# Fitting a minibinder to a DUF5679 protein

How do you cover a greasy surface without stranding the charges around it? That is the problem posed by our target, a DUF5679 domain-containing protein from Anaerolineae, where aromatic and aliphatic side chains sit among acids and lysines. Every structure and outcome here is computed, and no affinity has been measured.

Here is the target: MTCFKCKRRFELDPIFVGFELHKLKKKNPSHYQAVCPACRAITKMSVKEMQAELDESAAEIEKMVADYEEEKAKAKAEKKAARKAKTEAKEEETVAEE

And here is our starting minibinder, the current lead as we begin: MSREEVIAFLRLFVYRAVRRGSRSLFLQLIYYLRRYERYASRGGRRIIRRAVRALEEVARRTPDGEYTEEIAEAIISYIESA

Folding the sequences together gives this model.
Amino acid sequence: MTCFKCKRRFELDPIFVGFELHKLKKKNPSHYQAVCPACRAITKMSVKEMQAELDESAAEIEKMVADYEEEKAKAKAEKKAARKAKTEAKEEETVAEE
Amino acid sequence: MSREEVIAFLRLFVYRAVRRGSRSLFLQLIYYLRRYERYASRGGRRIIRRAVRALEEVARRTPDGEYTEEIAEAIISYIESA
Repeated sequence: MTCFKCKRRFELDPIFVGFELHKLKKKNPSHYQAVCPACRAITKMSVKEMQAELDESAAEIEKMVADYEEEKAKAKAEKKAARKAKTEAKEEETVAEE
Repeated sequence: MSREEVIAFLRLFVYRAVRRGSRSLFLQLIYYLRRYERYASRGGRRIIRRAVRALEEVARRTPDGEYTEEIAEAIISYIESA
């Protein structure tokens, strides 16, 4: 795509765009705000105009969303496990935690 | 975005940017992280700041085609060590 301000071409990743639109699915936005990596200007892209690329990548977008939820759960589990291990290392605190 | 949400996002999208080998995607990732910072928790903001620092350093010195999964691993290890 082309930045409206500096006229430079830059790549948009349809997987990232689809992931971002998934986060906003409740709002169902008509436009995606693409940030130019050179000048930071925002170019609004019609979601309808991007739909062919989004449809082509739909399976990969769905997988990315699923992987994100899995990684979130993994990070939460790691935090919980670390807190529990620290608690178990402290002899006197187990009564308060359990 | 909580700490866990930021880490999950970065674990996926840093590797994706590396596999694409695109400095442009790294720069775009940095700008989106700066926007996420505005509604991140304190823990999320701490991770975002570390990530932006690491991503900017990599983008500054790494030309297209020299991105490796080892770079992604180093970035993730750095931000998780906070």

The binder presents its first two helices to the target. Each design makes one or more swaps in the current lead and is compared with it.

## Glutamate 5 to tyrosine

With this swap, predicted binding deteriorates. Both side chains, on the binder's first helix, rest against target Lys72, but binder Arg11 now loses its salt bridge to target Glu71. An acid plausibly suits the neighboring lysine better than a ring does.

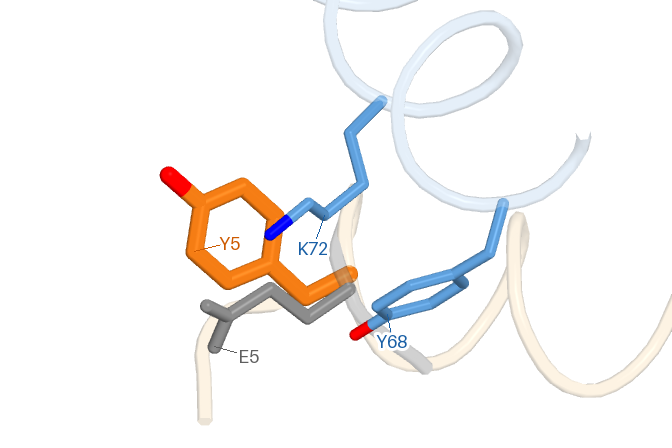
Glutamate 5 to tyrosine near target Tyr68 and Lys72, with the old side chain gray, the new one orange and the target blue. Each close-up shows one of several predicted models, with close polar atoms joined by dashes; a bond that most other predictions lack is treated as absent in the text.

## Leucine 12 to phenylalanine, arginine 20 to threonine, threonine 62 to isoleucine, serine 81 to arginine

This variant shows reduced binding in the model. Binder Phe12 keeps leucine's neighbors, target Met64, Asp67, Tyr68 and Glu71, but the pose shifts. Threonine cannot replace arginine's salt bridges to target Glu11 and Asp13. The other two positions make no steady contact, and we cannot single out a culprit.

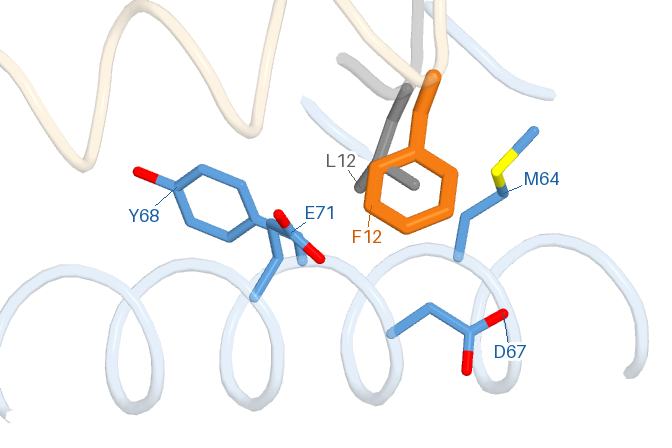
Leucine 12 to phenylalanine among target Met64, Asp67, Tyr68 and Glu71.

## Tyrosine 31 to leucine

All told, this variant is predicted to bind about the same. On the binder's second helix, leucine still meets target Val35 and Arg40, while giving up Pro37 and the hydrogen bond to its backbone. That bond seems dispensable here.

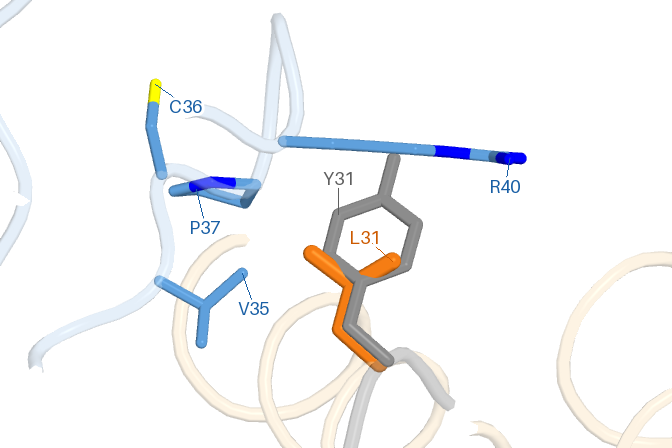
Tyrosine 31 to leucine beside target Val35, Pro37 and Arg40.

## Phenylalanine 13 to tyrosine, arginine 20 to lysine

The computed outcome against the current lead is a loss. Binder Phe13 nestles against target Phe16, Phe19 and Met64; tyrosine keeps only Phe16, perhaps because its hydroxyl fits poorly in a greasy patch. Binder Lys20, though still positive, holds neither of arginine's salt bridges.

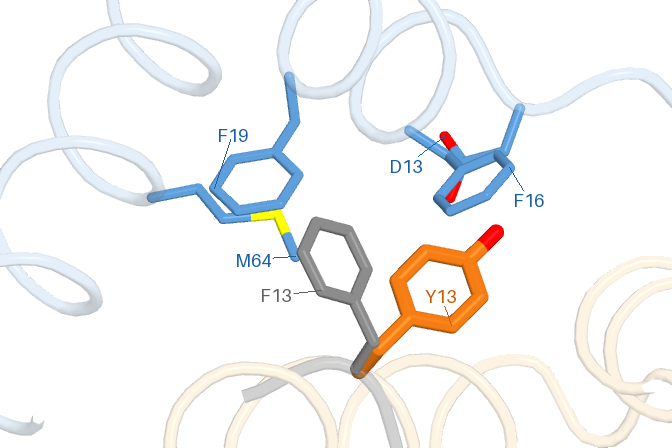
Phenylalanine 13 to tyrosine near target Phe16, Phe19 and Met64.

## Arginine 11 to tyrosine, arginine 16 to phenylalanine, arginine 20 to glutamine, tyrosine 36 to phenylalanine

Compared with the current lead, this binder loses predicted affinity. Removing three arginines removes salt bridges to target Glu11, Asp13, Glu60, Glu71 and Glu78, and binder Phe36 cannot hydrogen-bond to target Glu20. The pose shifts. The new ring at 16 finds target Ile15, Phe16 and Met64, apparently too little compensation.

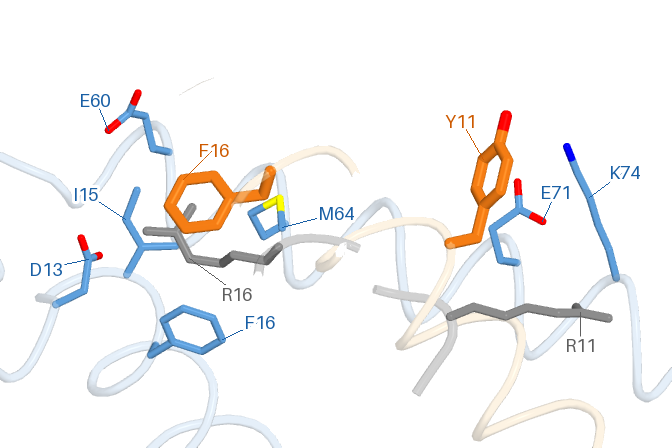
Arginine 16 to phenylalanine and arginine 11 to tyrosine, with target Asp13, Ile15, Phe16, Glu60, Met64 and Glu71.

## Glutamate 5 to aspartate, arginine 16 to histidine, leucine 27 to arginine, tyrosine 32 to histidine

Here predicted binding is essentially unchanged. Binder Asp5 stays against target Lys72, and Arg27 against target Pro37. Binder His16 offers target Asp13 a hydrogen bond in place of a salt bridge, while His32 keeps contact with target Phe16 and Tyr32. These substitutes may preserve enough of the original chemistry.

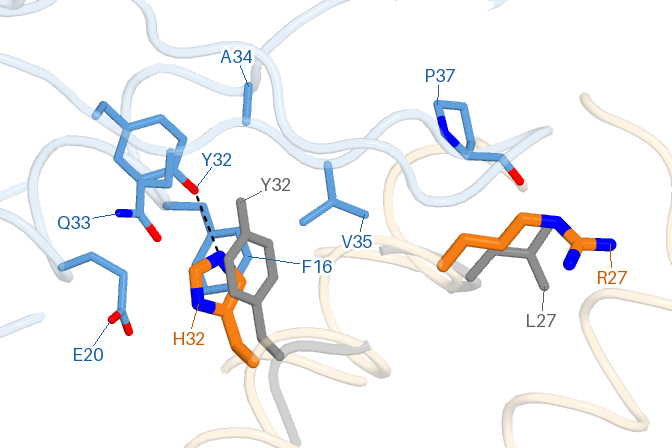
Tyrosine 32 to histidine and leucine 27 to arginine, with target Phe16, Glu20, Tyr32 and Pro37.

## Leucine 12 to phenylalanine, tyrosine 39 to isoleucine

This variant shows weaker modelled binding, and no reliable arrangement of the complex emerges. Binder Tyr39 has no steady target contact to lose, so suspicion falls on crowding at 12. Still, we never see that swap alone.

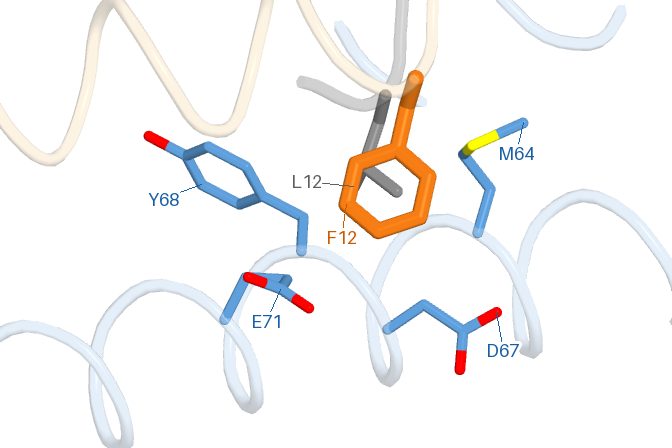
Leucine 12 to phenylalanine, with target Met64, Asp67, Tyr68 and Glu71.

## Arginine 16 to leucine, tyrosine 32 to phenylalanine

Overall, this variant is expected to bind much as before. Binder Leu16 keeps target Ile15 but surrenders two salt bridges. Binder Phe32 loses tyrosine's hydrogen bonds yet still lies against target Phe16. Those polar links look optional, or fresh contacts from binder Leu25 offset them.

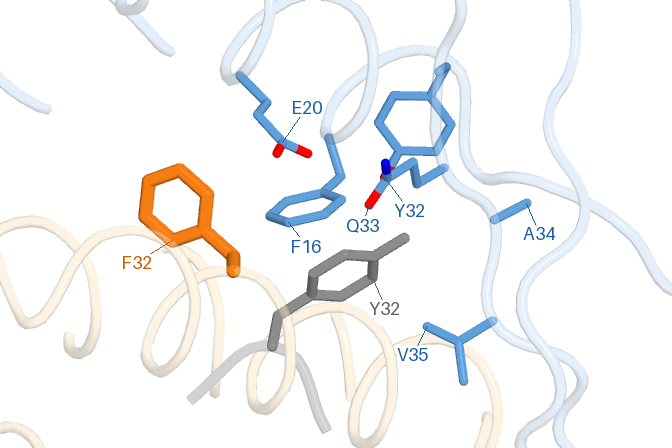
Tyrosine 32 to phenylalanine near target Phe16, Glu20 and Val35.

## Glutamate 5 to serine, alanine 8 to leucine, arginine 16 to leucine, tyrosine 31 to proline

The predicted outcome is a large loss, with no trustworthy pose. Proline lacks the backbone hydrogen a helix needs, and leucine may overfill the space where binder Ala8 meets target Tyr68, Glu71 and Lys72. Either could explain it.

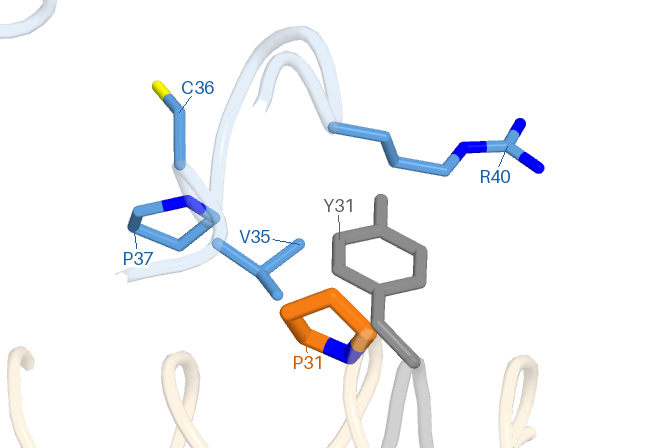
Tyrosine 31 to proline, with target Val35, Pro37 and Arg40.

## Leucine 29 to isoleucine

Against the current lead, this binder gains predicted affinity, and we carry it forward. On the second helix, leucine makes no steady contact and isoleucine only grazes target Phe16, so the effect is probably indirect. Binder Ser24 now hydrogen-bonds to the backbone of target Glu11 and touches Pro37, while binder Arg20 loses both salt bridges.

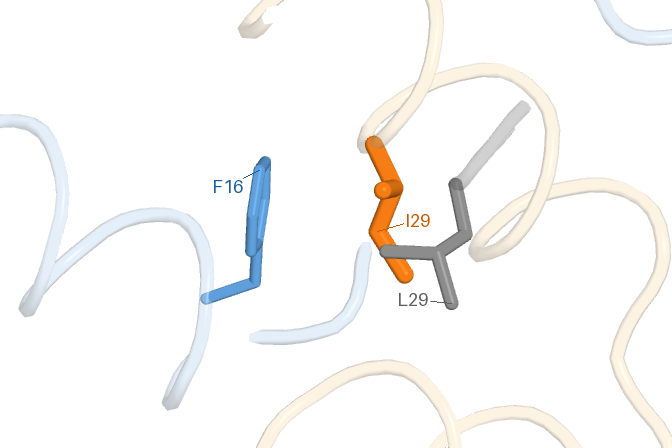
Leucine 29 to isoleucine near target Phe16.

## Methionine 1 to glutamine, leucine 27 to glutamate

Predicted binding improves, and both swaps join the current lead. Binder Glu27 retains leucine's contact with target Pro37 and adds a salt bridge to Arg40. That charge pairing is the likelier cause, since the binder's terminal Gln1 merely brushes the target.

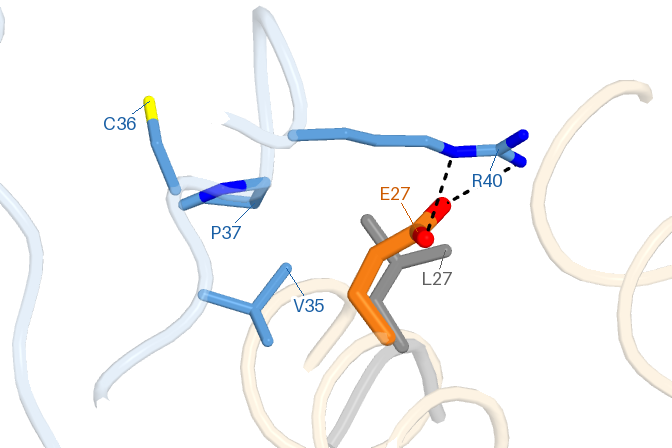
Leucine 27 to glutamate beside target Pro37 and Arg40.

## Glutamate 5 to aspartate, phenylalanine 13 to tryptophan, arginine 20 to leucine, isoleucine 71 to methionine

This variant shows improved modelled binding, so all four swaps stay. Binder Trp13 covers target Phe16, Phe19 and Met64 as phenylalanine does, and also reaches Ile15. Meanwhile, binder positions 5 and 20 give up salt bridges that the current lead makes to target Lys72 and Asp13, and Met71 has no steady contact. The broader ring is an attractive explanation, though it is not tested alone.

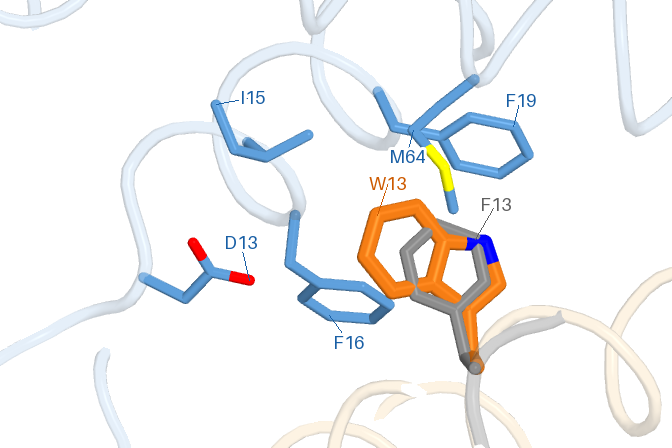
Phenylalanine 13 to tryptophan among target Ile15, Phe16, Phe19 and Met64.

## Alanine 8 to tyrosine, serine 24 to valine

All told, this variant is predicted to bind more weakly. Binder Tyr8 reaches target Ala75 but leaves Tyr68 and Lys72. Binder Val24 touches the target's loops at Leu12 and Pro37, but loses serine's hydrogen bond to the Glu11 backbone. Both positions may prefer their small residues.

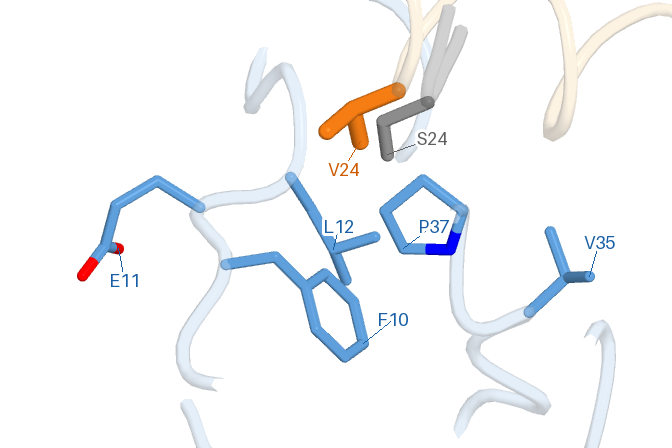
Serine 24 to valine near target Glu11, Leu12 and Pro37.

## Tyrosine 31 to asparagine

The computed outcome here is a loss. In the current lead, binder Tyr31 hydrogen-bonds to target Gln33 and lies across Val35 and Ile42 on the strands. Asparagine keeps only Val35, and is probably too short and polar to cover this surface.

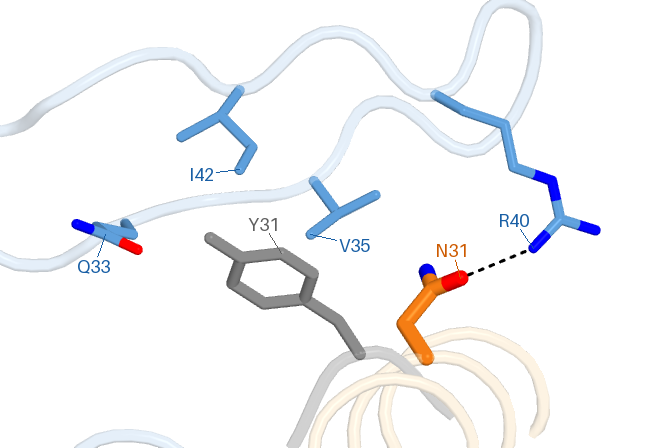
Tyrosine 31 to asparagine near target Gln33, Val35 and Ile42.

## Serine 24 to leucine, arginine 35 to threonine

Compared with the current lead, this binder loses predicted affinity. Binder Leu24 adds packing against target Phe10, but again the hydrogen bond to the Glu11 backbone goes. Threonine also drops arginine's faint contacts with target Glu20 and Gln33. Extra grease at 24 seems a poor trade for a hydroxyl.

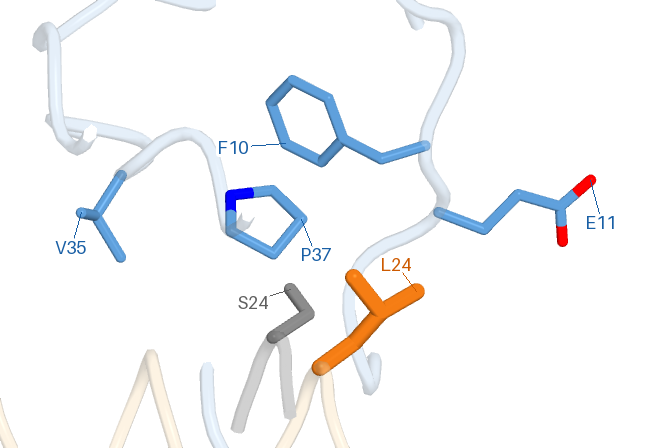
Serine 24 to leucine beside target Phe10, Glu11 and Pro37.

## Leucine 25 to histidine, tyrosine 31 to leucine

Predicted binding deteriorates sharply. Binder Leu25 leans on target Asp13 and Phe16, whereas histidine only skims Glu11 and Asp13. Binder Leu31 keeps target Val35 but loses Gln33 and Ile42. Remember that leucine at 31 is neutral in the starting design: either histidine does the damage, or tyrosine matters more with its present contacts.

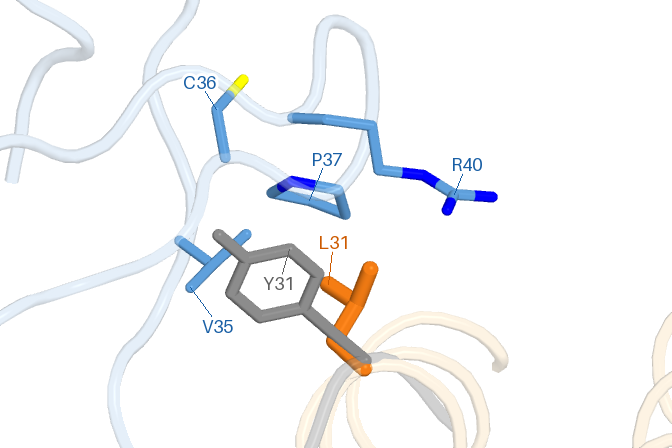
Tyrosine 31 to leucine near target Val35, Pro37 and Arg40, with the old binder laid onto the new pose.

## Alanine 59 to valine, isoleucine 79 to valine

This variant shows stronger predicted binding and becomes the current lead. The swaps sit in the binder's third and fourth helices, without steady target contact before or after. Binder Leu12 regains target Met64 and binder Phe9 loses target Tyr68, but the contacts do not explain the gain.

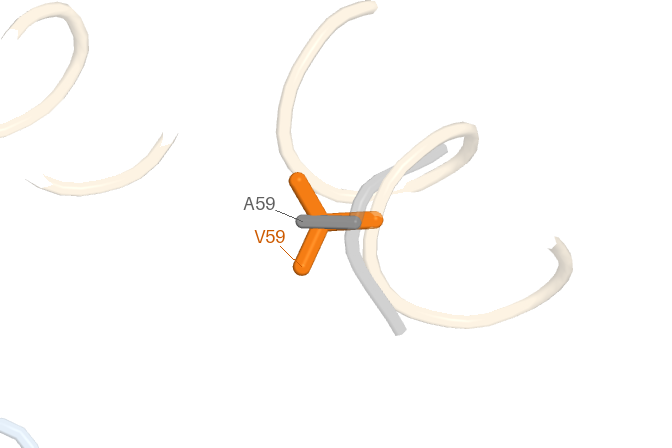
Alanine 59 to valine, with no target residue close enough to draw.

## Glutamate 4 to alanine, tryptophan 13 to tyrosine

Overall, this variant is expected to bind far more weakly, and no dependable pose is found. Alanine cannot make binder Glu4's salt bridge to target Lys79, and tyrosine again puts a hydroxyl toward the greasy patch. Both may contribute.

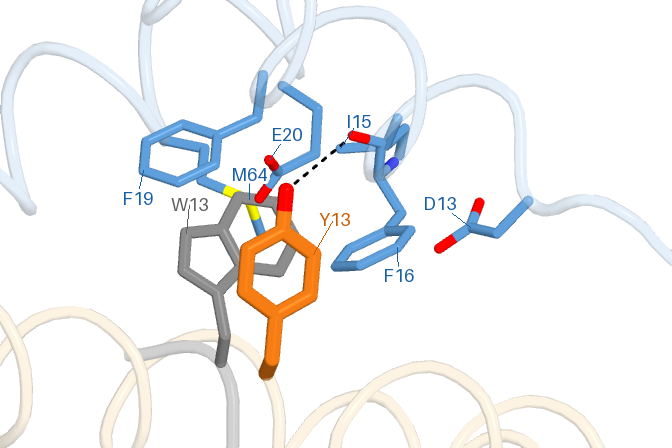
Tryptophan 13 to tyrosine, with target Ile15, Phe16, Phe19 and Met64.

## What this target wants

The best design is the one that adds valines at 59 and 79, with far better predicted binding than the start and a confidently modelled interface.

Its sequence is: QSREDVIAFLRLWVYRAVRLGSRSLFEQIIYYLRRYERYASRGGRRIIRRAVRALEEVVRRTPDGEYTEEMAEAIISYVESA

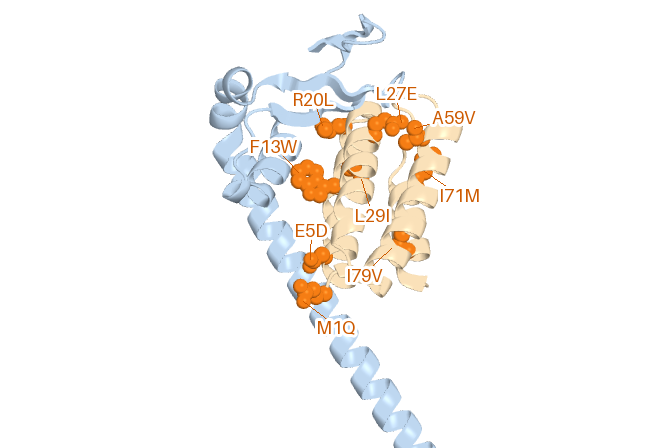
The final complex, with the target pale blue, the binder pale orange and side chains that differ from the start as orange spheres.

The predictions favor a hydrophobic center around target Phe16. Binder Phe9, Trp13, Leu25, Ile29 and Tyr32 all meet it, with the broad tryptophan also spanning target Ile15, Phe19 and Met64. Beside them, compact Ala8 and aliphatic Leu12 fit against the target's long helix.

Around that center, they favor matched polar groups: binder acids at 4, 5 and 27 facing target Lys79, Lys72 and Arg40, and a small hydroxyl at 24 for the Glu11 backbone. Along the target's strands, binder Gln28 supplies hydrogen bonds and Tyr31 supplies coverage. The binder's salt bridges from 16 and 20 appear negotiable.

They disfavor tyrosine at binder position 5 and asparagine at 31, each tested alone. On the weaker evidence of combined swaps, they also argue against bulk at 8, phenylalanine at 12, tyrosine at 13, greasy residues at 24, histidine at 25 and proline at 31.